# Mutations in a nanobody directed at a cold-shock domain

The target was a cold-shock DNA-binding domain protein, and the sequence used may represent just one domain of it.

Target sequence: MSTGTVKFYNSTKGFGFITKDDGGDLFFHISSVQGGEPNDGDKVEYELGEGPKGPCAINVKVTN

The binder was a nanobody (VHH), starting from this sequence: DVQLVESGGGLVQPGGSLRLSCAASGFTISSYTTGWFRQAPGKEREFIGAISADDDYAFYAVSVKGRFTISRDNSKNTLYLQMNSLRPEDTAVYYCAANEGYLGLEKNTEYWGQGTLVTVSS

The predicted pose of the binder on its target:
């Protein structure tokens, strides 16, 4: 389990990026997010997973 | 009524392959986020991977990276899990799961199948 902050979420395309607390950005698809669409700046917990283009976030949960 | 029925489980040797099927009825599978979980004896249920509604975005837990592939056949309203390079630690009951729309699985999982047993043993 890792933590980060939603850098942005594009509701039209259904994806975004998380700024990881330990540095760098990580892609996520809305289908990996529990509880519905996140907002920019939301704090999240997530796990590392694999998508079609390589590493992505899975089991993403907003912790606010 | 909504129903998910898994099939294809069985006994397989280490290094072998197996394809699981999940036949859906009562809803159109492409309109749901669908995926697979497993539960080994004495362990909590583990997320394996899912495929998004509409745009076929598939994603996986690291534990199955490169070995498992999720697909679906919308004409048969069926979700598949292709499992390759199987290991004894893949032994578990495998469950199909679905949530309406693009909602993520796990805590929000609305529908579950009954499970199919996969045993990986020599």
């Amino acid at each position: 389990m890792s933590t980060g902050t939603v850098k942005f979420y594009n509701s039209t395309k259904g994806f975004g990026f998380i700024t990881k607390d330990d540095g760098g950005d990580l892609f996520f698809h809305i289908s990996s997010v529990q509880g519905g669409e996140p907002n920019d700046g939301d704090k999240v917990e997530y796990e590392l997973g694999e998508g079609p283009k390589g590493p992505c976030a899975i089991n993403v949960k907003v912790t606010n | 009524d909504v129903q998910l029925v898994e099939s294809g489980g069985g006994l397989v040797q280490p290094g072998g392959s197996l394809r699981l099927s999940c036949a859906a009825s009562g809803f159109t599978i492409s309109s749901y986020t669908t995926g697979w979980f497993r539960q080994a004896p004495g362990k909590e249920r583990e997320f394996i991977g899912a495929i998004s509604a509409d745009d076929d975005y598939a994603f996986y837990a690291v534990s199955v990276k490169g070995r498992f592939t999720i697909s679906r056949d919308n004409s048969k309203n069926t979700l598949y899990l292709q499992m390759n390079s199987l290991r004894p630690e893949d032994t578990a009951v495998y469950y199909c799961a679905a949530n309406e729309g693009y909602l993520g699985l796990e805590k929000n999982t609305e529908y579950w199948g009954q499970g199919t047993l996969v045993t990986v043993s020599s």

Residues are numbered sequentially along each chain, not by an antibody scheme. All structures and changes in binding were computed, and none was measured.

The target site comprised a short helix (Ile30 to Ser32), strand residues (Tyr9, Phe27, His29, Leu48 to Gly51, Cys56 and Ile58) and loop residues (Ser11, Val33 to Glu37, Pro52 and Asn59).

In the starting model, the nanobody's second complementarity-determining loop, CDR2, hydrogen-bonded to target His29 through Asp55. Its Tyr57 lay against target Phe27, His29 and Pro52, and its Phe59 against Ser31 and Ile58. From the nanobody framework, Phe47 met target Ile58 and Val62 met Leu48 and Gly49, while target Glu50 formed a backbone hydrogen bond with binder Tyr60 and a salt bridge with binder Lys65.

Every mutation was in the nanobody, and each variant was compared with its parent, the best design up to that point.

## 1. Serine 52 to leucine

Ser52, in CDR2, only grazed target His29 and Ser31. With leucine there, predicted affinity was far lower, and no reliable bound arrangement emerged. The larger, branched side chain may have crowded the target.

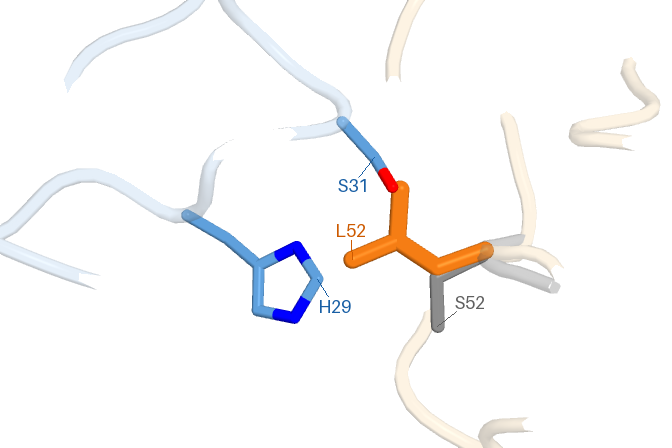
Serine 52 to leucine, overlaid on the parent's pose near His29 and Ser31, with the old side chain gray, the new one orange and target residues blue. Throughout, dashed lines are the polar contacts of just the one model drawn; some don't hold up in repeat predictions, and the text doesn't count them.

## 2. Serine 52 to methionine

The same serine, at the edge of target His29 and Ser31, became a flexible, unbranched methionine. The calculation strongly disfavored this variant and could not place it with confidence. That suggested a problem with size more than with branching.

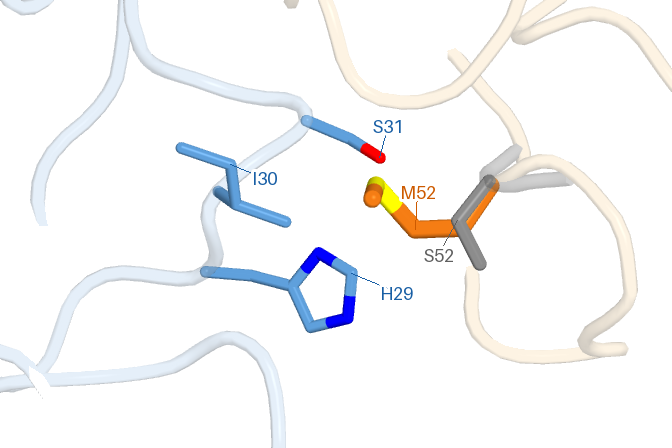
Serine 52 to methionine, overlaid on the parent's pose near target His29, Ile30 and Ser31.

## 3. Tyrosine 57 to arginine

Tyr57 of CDR2 rested against target Phe27, His29 and Pro52. The arginine variant was predicted to bind far more weakly, and its position on the target was uncertain. A flexible, charged chain was probably a poor substitute for an aromatic ring on a patch itself made of rings.

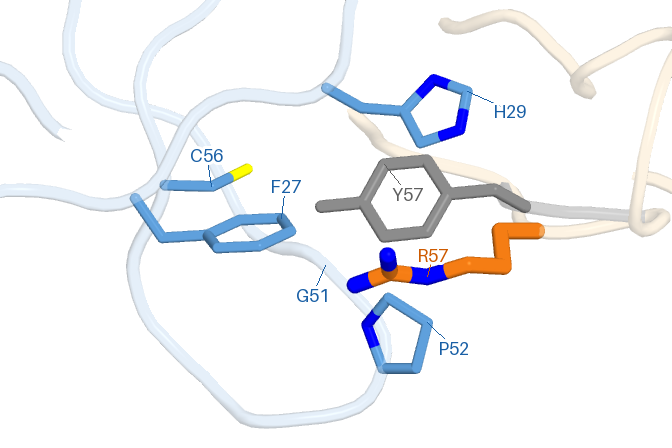
Tyrosine 57 to arginine, overlaid on the parent's pose near target Phe27, His29 and Pro52.

## 4. Tyrosine 57 to valine

Valine put a small hydrophobic group where tyrosine had met target Phe27, His29 and Pro52. This was computed to be highly unfavorable, with no dependable model of the complex. Valine probably could not cover the surface that the ring had covered.

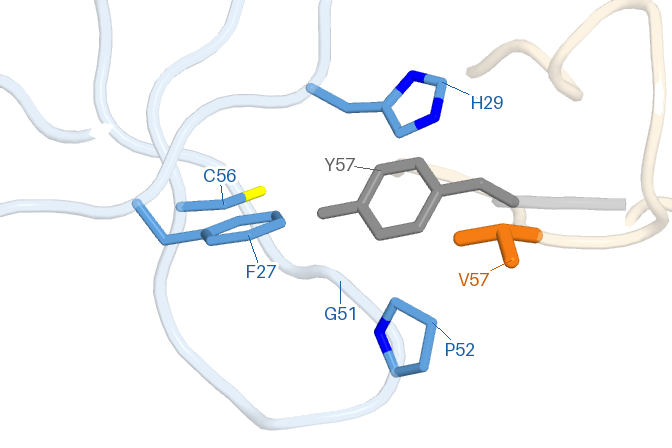
Tyrosine 57 to valine, overlaid on the parent's pose near target Phe27, His29 and Pro52.

## 5. Serine 52 to asparagine

Ser52, lightly touching target His29 and Ser31, was exchanged for asparagine, also polar but somewhat larger. Predicted affinity was much lower, and the binding geometry was unresolved. Keeping a polar group was apparently not enough.

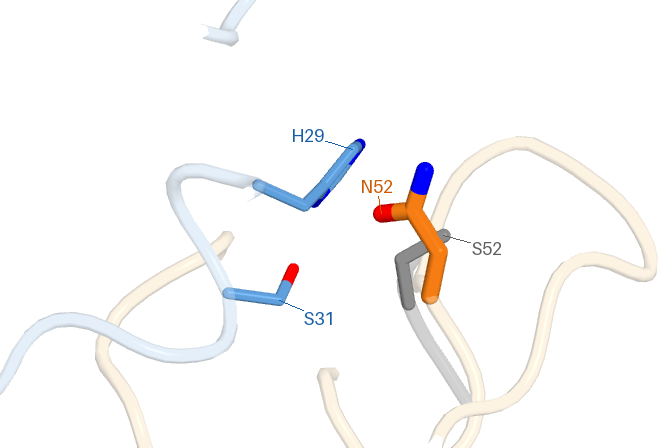
Serine 52 to asparagine, overlaid on the parent's pose near target His29 and Ser31.

## 6. Serine 52 to lysine

Lysine brought length and positive charge to the spot where Ser52 brushed target His29 and Ser31. It was heavily disfavored by the calculation, which found no convincing complex. Hydrophobic, polar and charged replacements had fared alike, and all were larger than serine, so limited room was the simplest inference.

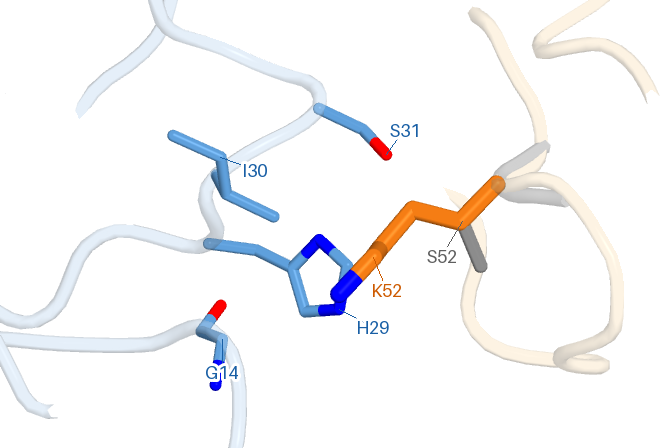
Serine 52 to lysine, overlaid on the parent's pose near target Gly14, His29, Ile30 and Ser31.

## 7. Tyrosine 57 to isoleucine

Isoleucine, a carbon larger than valine, replaced the ring lying on target Phe27, His29 and Pro52. Much weaker binding was predicted, without a trustworthy placement. Together with arginine and valine, this suggested that the patch needed a broad, flat partner, which neither length nor hydrophobicity alone supplied.

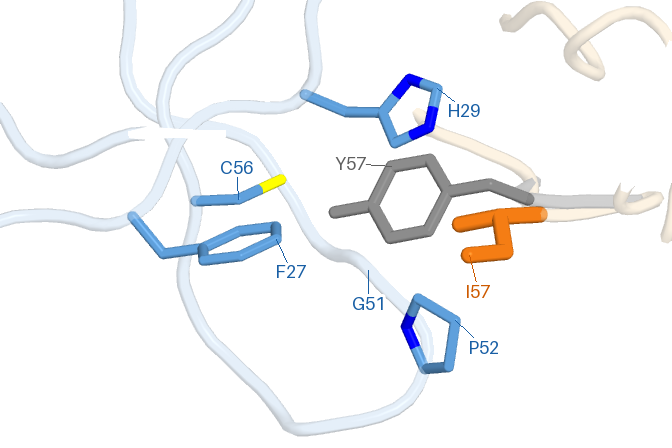
Tyrosine 57 to isoleucine, overlaid on the parent's pose near target Phe27, His29 and Pro52.

## 8. Glycine 104 to isoleucine

Gly104, in CDR3, had no persistent contact with the target. Its mutation to isoleucine was computed to be very unfavorable and left the complex ill defined. Glycine fits tight spaces and allows unusual backbone angles, so it may have mattered to the loop's shape.

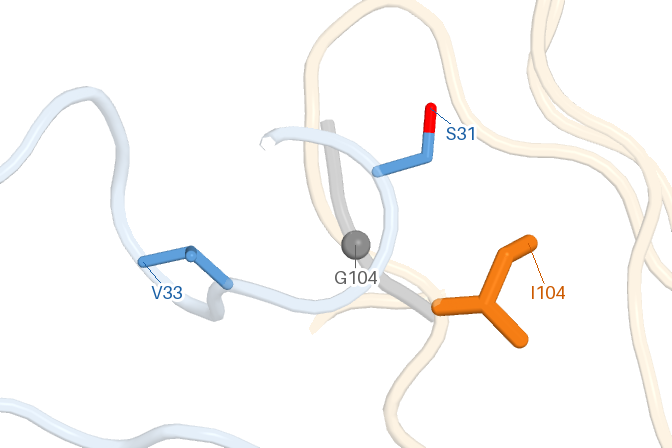
Glycine 104 to isoleucine, overlaid on the parent's pose near target Ser31 and Val33.

## 9. Asparagine 108 to valine

Asn108 of CDR3 made glancing contact with target Gln34. The valine variant was predicted to bind more tightly and became the parent. Val108 had no consistent target contact, but the backbone of binder Gly101 gained a hydrogen bond to target Ser31. The benefit was probably indirect, perhaps because valine, branched close to the backbone, altered how CDR3 lay.

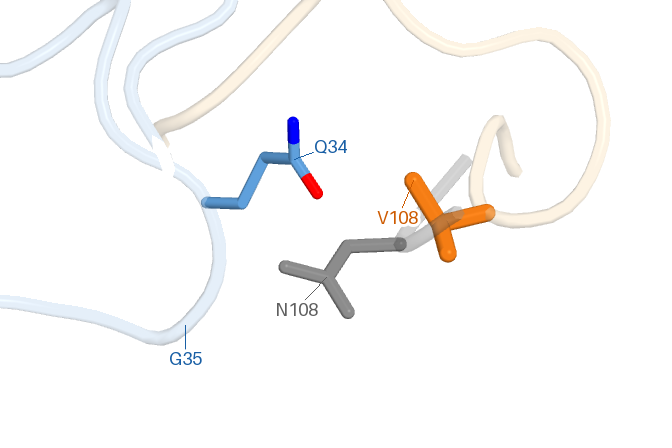
Asparagine 108 to valine, with target Gln34 and Gly35.

## 10. Threonine 33 to serine

Binder Thr33, in CDR1, hydrogen-bonded to target Ser31. Serine kept the hydroxyl and dropped the methyl group. Predicted affinity fell steeply, and the variant could not be positioned reliably. The methyl may have oriented the hydroxyl or supported neighboring binder residues.

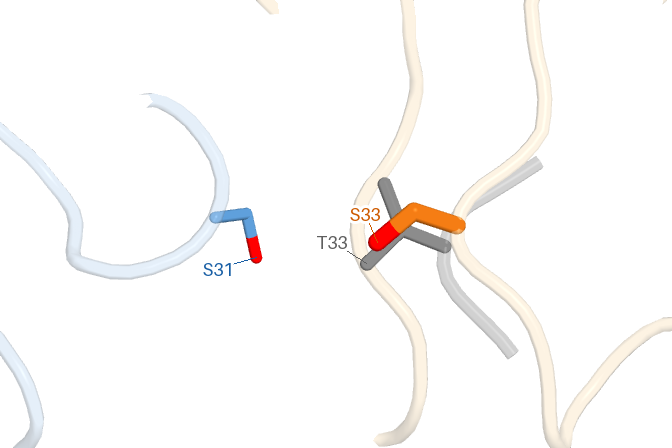
Threonine 33 to serine, with target Ser31.

## 11. Aspartate 55 to lysine

Asp55 of CDR2 lay against target His29 and hydrogen-bonded to it. Reversing its charge with lysine was strongly disfavored by the calculation, and no clear binding mode remained. A carboxylate can accept a hydrogen bond from histidine whereas charged lysine cannot, which plausibly contributed to the loss.

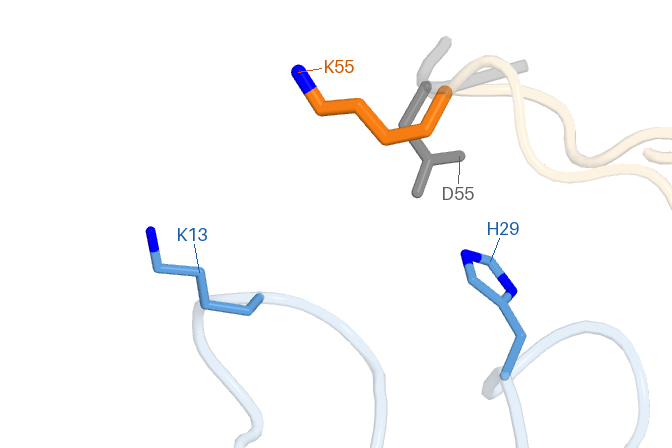
Aspartate 55 to lysine, overlaid on the parent's pose near target Lys13 and His29.

## 12. Glycine 101 to serine

Gly101 of CDR3 reached target Ser31 through a backbone hydrogen bond. With serine, the nanobody was predicted to bind far more weakly, and its placement was doubtful. Serine has the same backbone groups, so its side chain presumably disturbed the loop conformation that presented them.

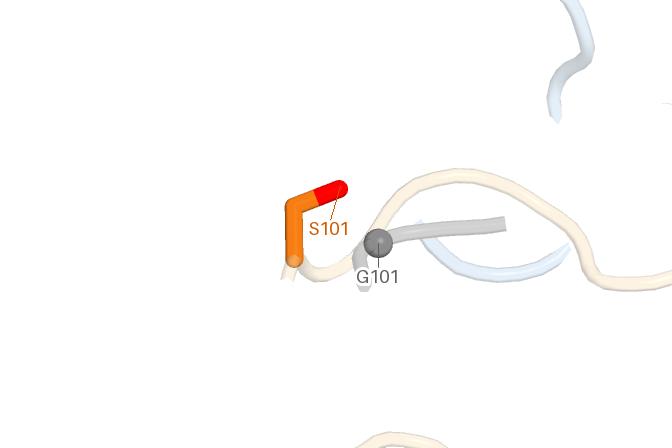
Glycine 101 to serine, with no target residue near enough to be drawn.

## 13. Glycine 104 to glutamine

In this parent, Gly104 just reached target Asn59. Substituting a long, polar glutamine gave much lower predicted affinity and no well-defined complex. As with isoleucine, the likely cost was added bulk or lost backbone freedom.

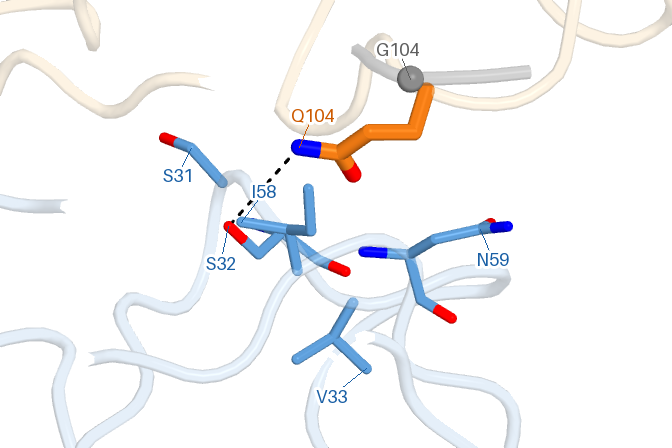
Glycine 104 to glutamine, with target Ser31, Ser32, Val33, Ile58 and Asn59.

## 14. Tyrosine 102 to lysine

Tyr102 of CDR3 lay across target Ser32, Val33 and Gln34 and hydrogen-bonded to Asn59. Lysine was favored by the calculation and was carried forward alongside Val108.

Lys102 took up a different location, against target Ile30 and Glu37, forming a salt bridge with Glu37 and a backbone-to-backbone hydrogen bond with Ser31. Binder Leu103 gained contact with target Ile30 and Gly36, and binder Phe59 with target Ser32. Meanwhile, target Ser31 lost its hydrogen bonds to binder Thr33, Gly101 and Leu103. CDR3 appeared to have settled into a new arrangement, in which charge pairing and added packing probably outweighed the lost bonds.

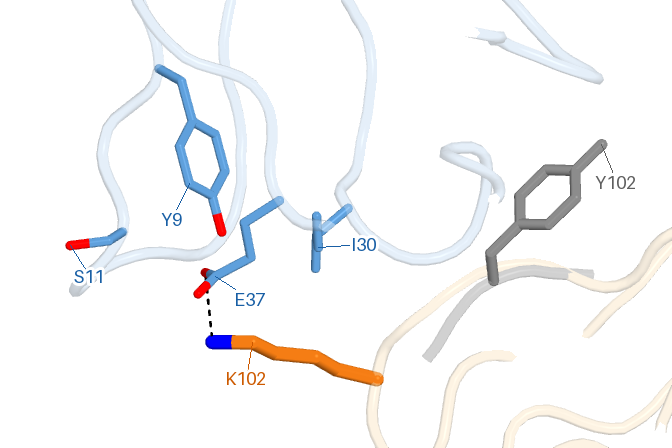
Tyrosine 102 to lysine, with the parent overlaid on the new pose near target Tyr9, Ser11, Ile30 and Glu37.

## 15. Glycine 104 to serine

The backbone of Gly104 now hydrogen-bonded to that of target Val33. Adding serine's small side chain was computed to be strongly unfavorable.

Ser104 bonded to the backbone of target Ser31 instead. Binder Glu106 gained packing and a hydrogen bond with target Asn59, and binder Lys107 met target Gln34. However, Lys102 lost its backbone bond to target Ser31, along with its packing and salt bridge with Glu37. Even a small side chain seemed to shift the loop, and the new contacts did not compensate.

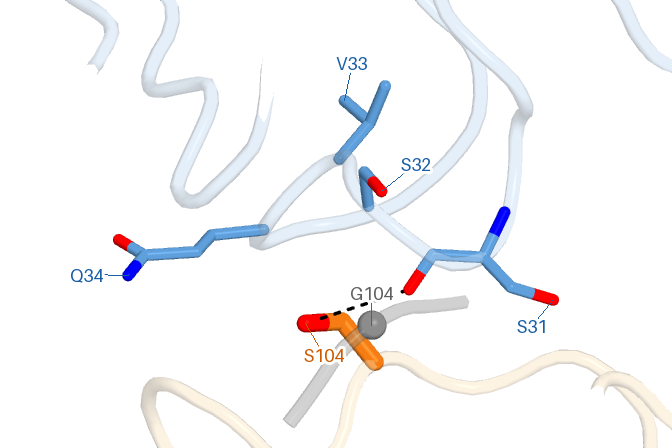
Glycine 104 to serine, with target Ser31, Ser32, Val33 and Gln34.

## 16. Glutamate 106 to aspartate

Glu106 of CDR3 sat against target Gln34, and aspartate offered the same charge on a chain one carbon shorter. Predicted affinity was higher, making this variant the parent. Asp106 still touched Gln34, so the contacts did not explain the gain. One possibility was that the shorter chain had less freedom to lose on binding.

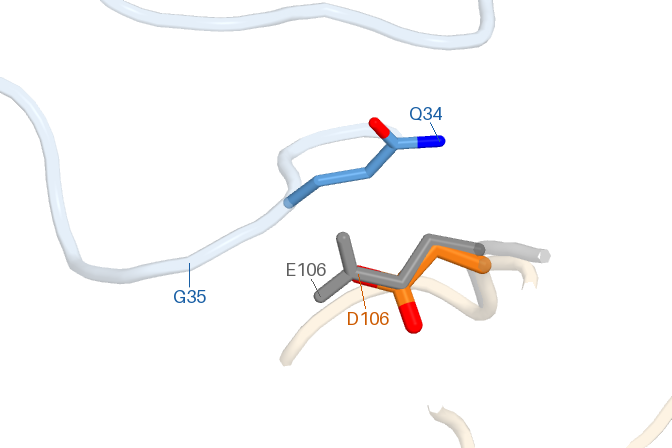
Glutamate 106 to aspartate, with target Gln34 and Gly35.

## 17. Alanine 58 to asparagine

Ala58 of CDR2 skimmed target Glu50, Gly51 and Pro52. The asparagine variant was predicted to bind more weakly, a milder setback than the earlier ones. Asn58 made the same faint contacts, leaving the cause unclear.

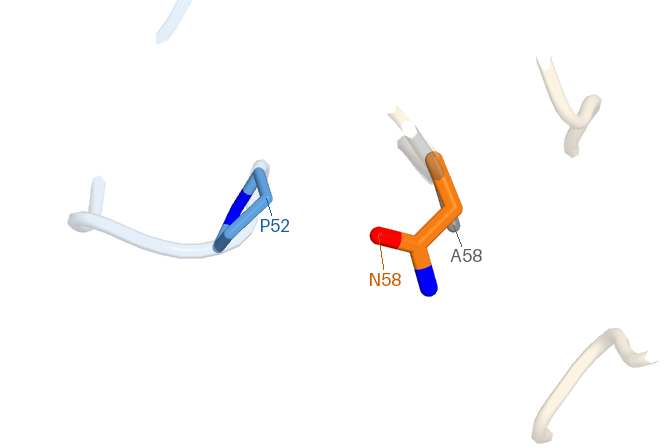
Alanine 58 to asparagine, with target Pro52.

## 18. Leucine 103 to histidine

Leu103 of CDR3 nestled against target Ile30, Gly36 and Glu37. The calculation strongly disfavored histidine there. His103 still touched Ile30 and Gly36 but no longer Glu37, and binder Lys102 lost its packing and salt bridge with that glutamate. The flat, polar ring probably fitted this surface less well than leucine and displaced its neighbor.

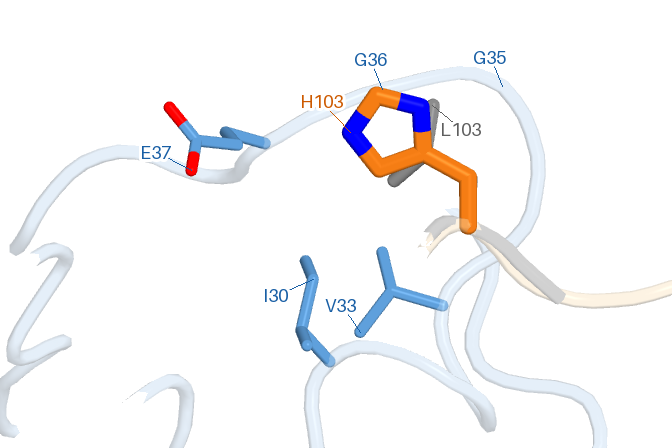
Leucine 103 to histidine, with target Ile30, Val33, Gly35, Gly36 and Glu37.

## 19. Glycine 104 to methionine

Methionine replaced Gly104, whose backbone was still bonded to that of target Val33. Predicted affinity was far lower. Met104 made no lasting target contact, and binder Lys102 lost its hold on target Ser31 and Glu37. Four chemically varied replacements, each in a different parent, had now been disfavored, suggesting that the loop needed glycine's small size or flexibility.

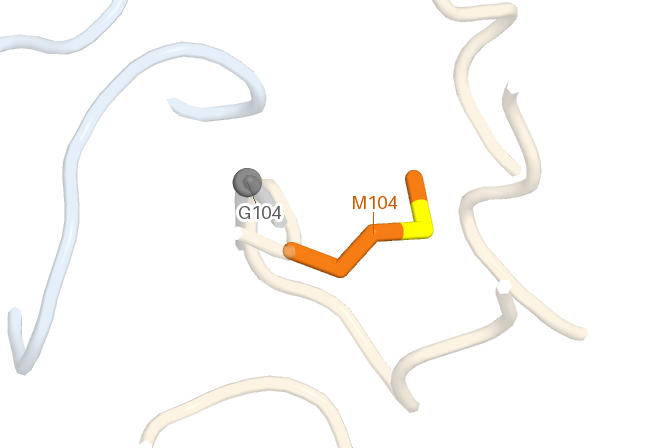
Glycine 104 to methionine, with the parent overlaid on the new pose and no target residue near enough to be drawn.

## The best design and what the target wanted

The best design was variant 16, which combined asparagine 108 to valine, tyrosine 102 to lysine and glutamate 106 to aspartate. It was predicted to bind far more tightly than the starting nanobody, and its interface was modelled with confidence.

Final sequence: DVQLVESGGGLVQPGGSLRLSCAASGFTISSYTTGWFRQAPGKEREFIGAISADDDYAFYAVSVKGRFTISRDNSKNTLYLQMNSLRPEDTAVYYCAANEGKLGLDKVTEYWGQGTLVTVSS

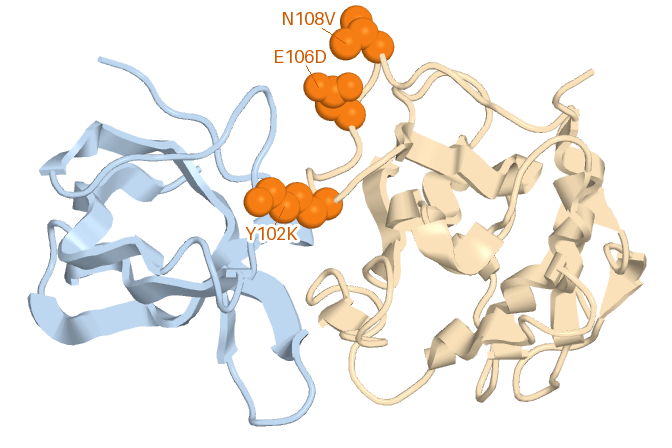
The whole final complex, with the target pale blue, the binder pale orange and side chains that differ from the start as orange spheres.

In CDR2, the predictions favored keeping aromatic Tyr57 against target Phe27, His29 and Pro52, the hydrogen-bond acceptor Asp55 beside His29, and small residues at positions 52 and 58. Binder Phe47, Phe59 and Val62 supplied hydrophobic packing on the target's strands, while the Tyr60 backbone and positively charged Lys65 held target Glu50. These five positions were never varied, so their roles rested on the models alone.

In CDR3, the predictions favored lysine at 102 to pair with target Glu37, leucine at 103 to cover Ile30 and Gly36, and glycine at 104 to meet the Val33 backbone. Target Gln34 was engaged by the backbone of binder Leu105 and by position 106, where the shorter acid was preferred. Valine was favored at 108, apparently for an indirect effect.

The calculations argued against enlarging binder positions 52 or 58, removing the ring at 57, reversing the charge at 55, trimming Thr33, placing histidine at 103, or adding a side chain at 101 or 104. Once Lys102 was present, every variant that lost its salt bridge with target Glu37 was predicted to bind far more weakly.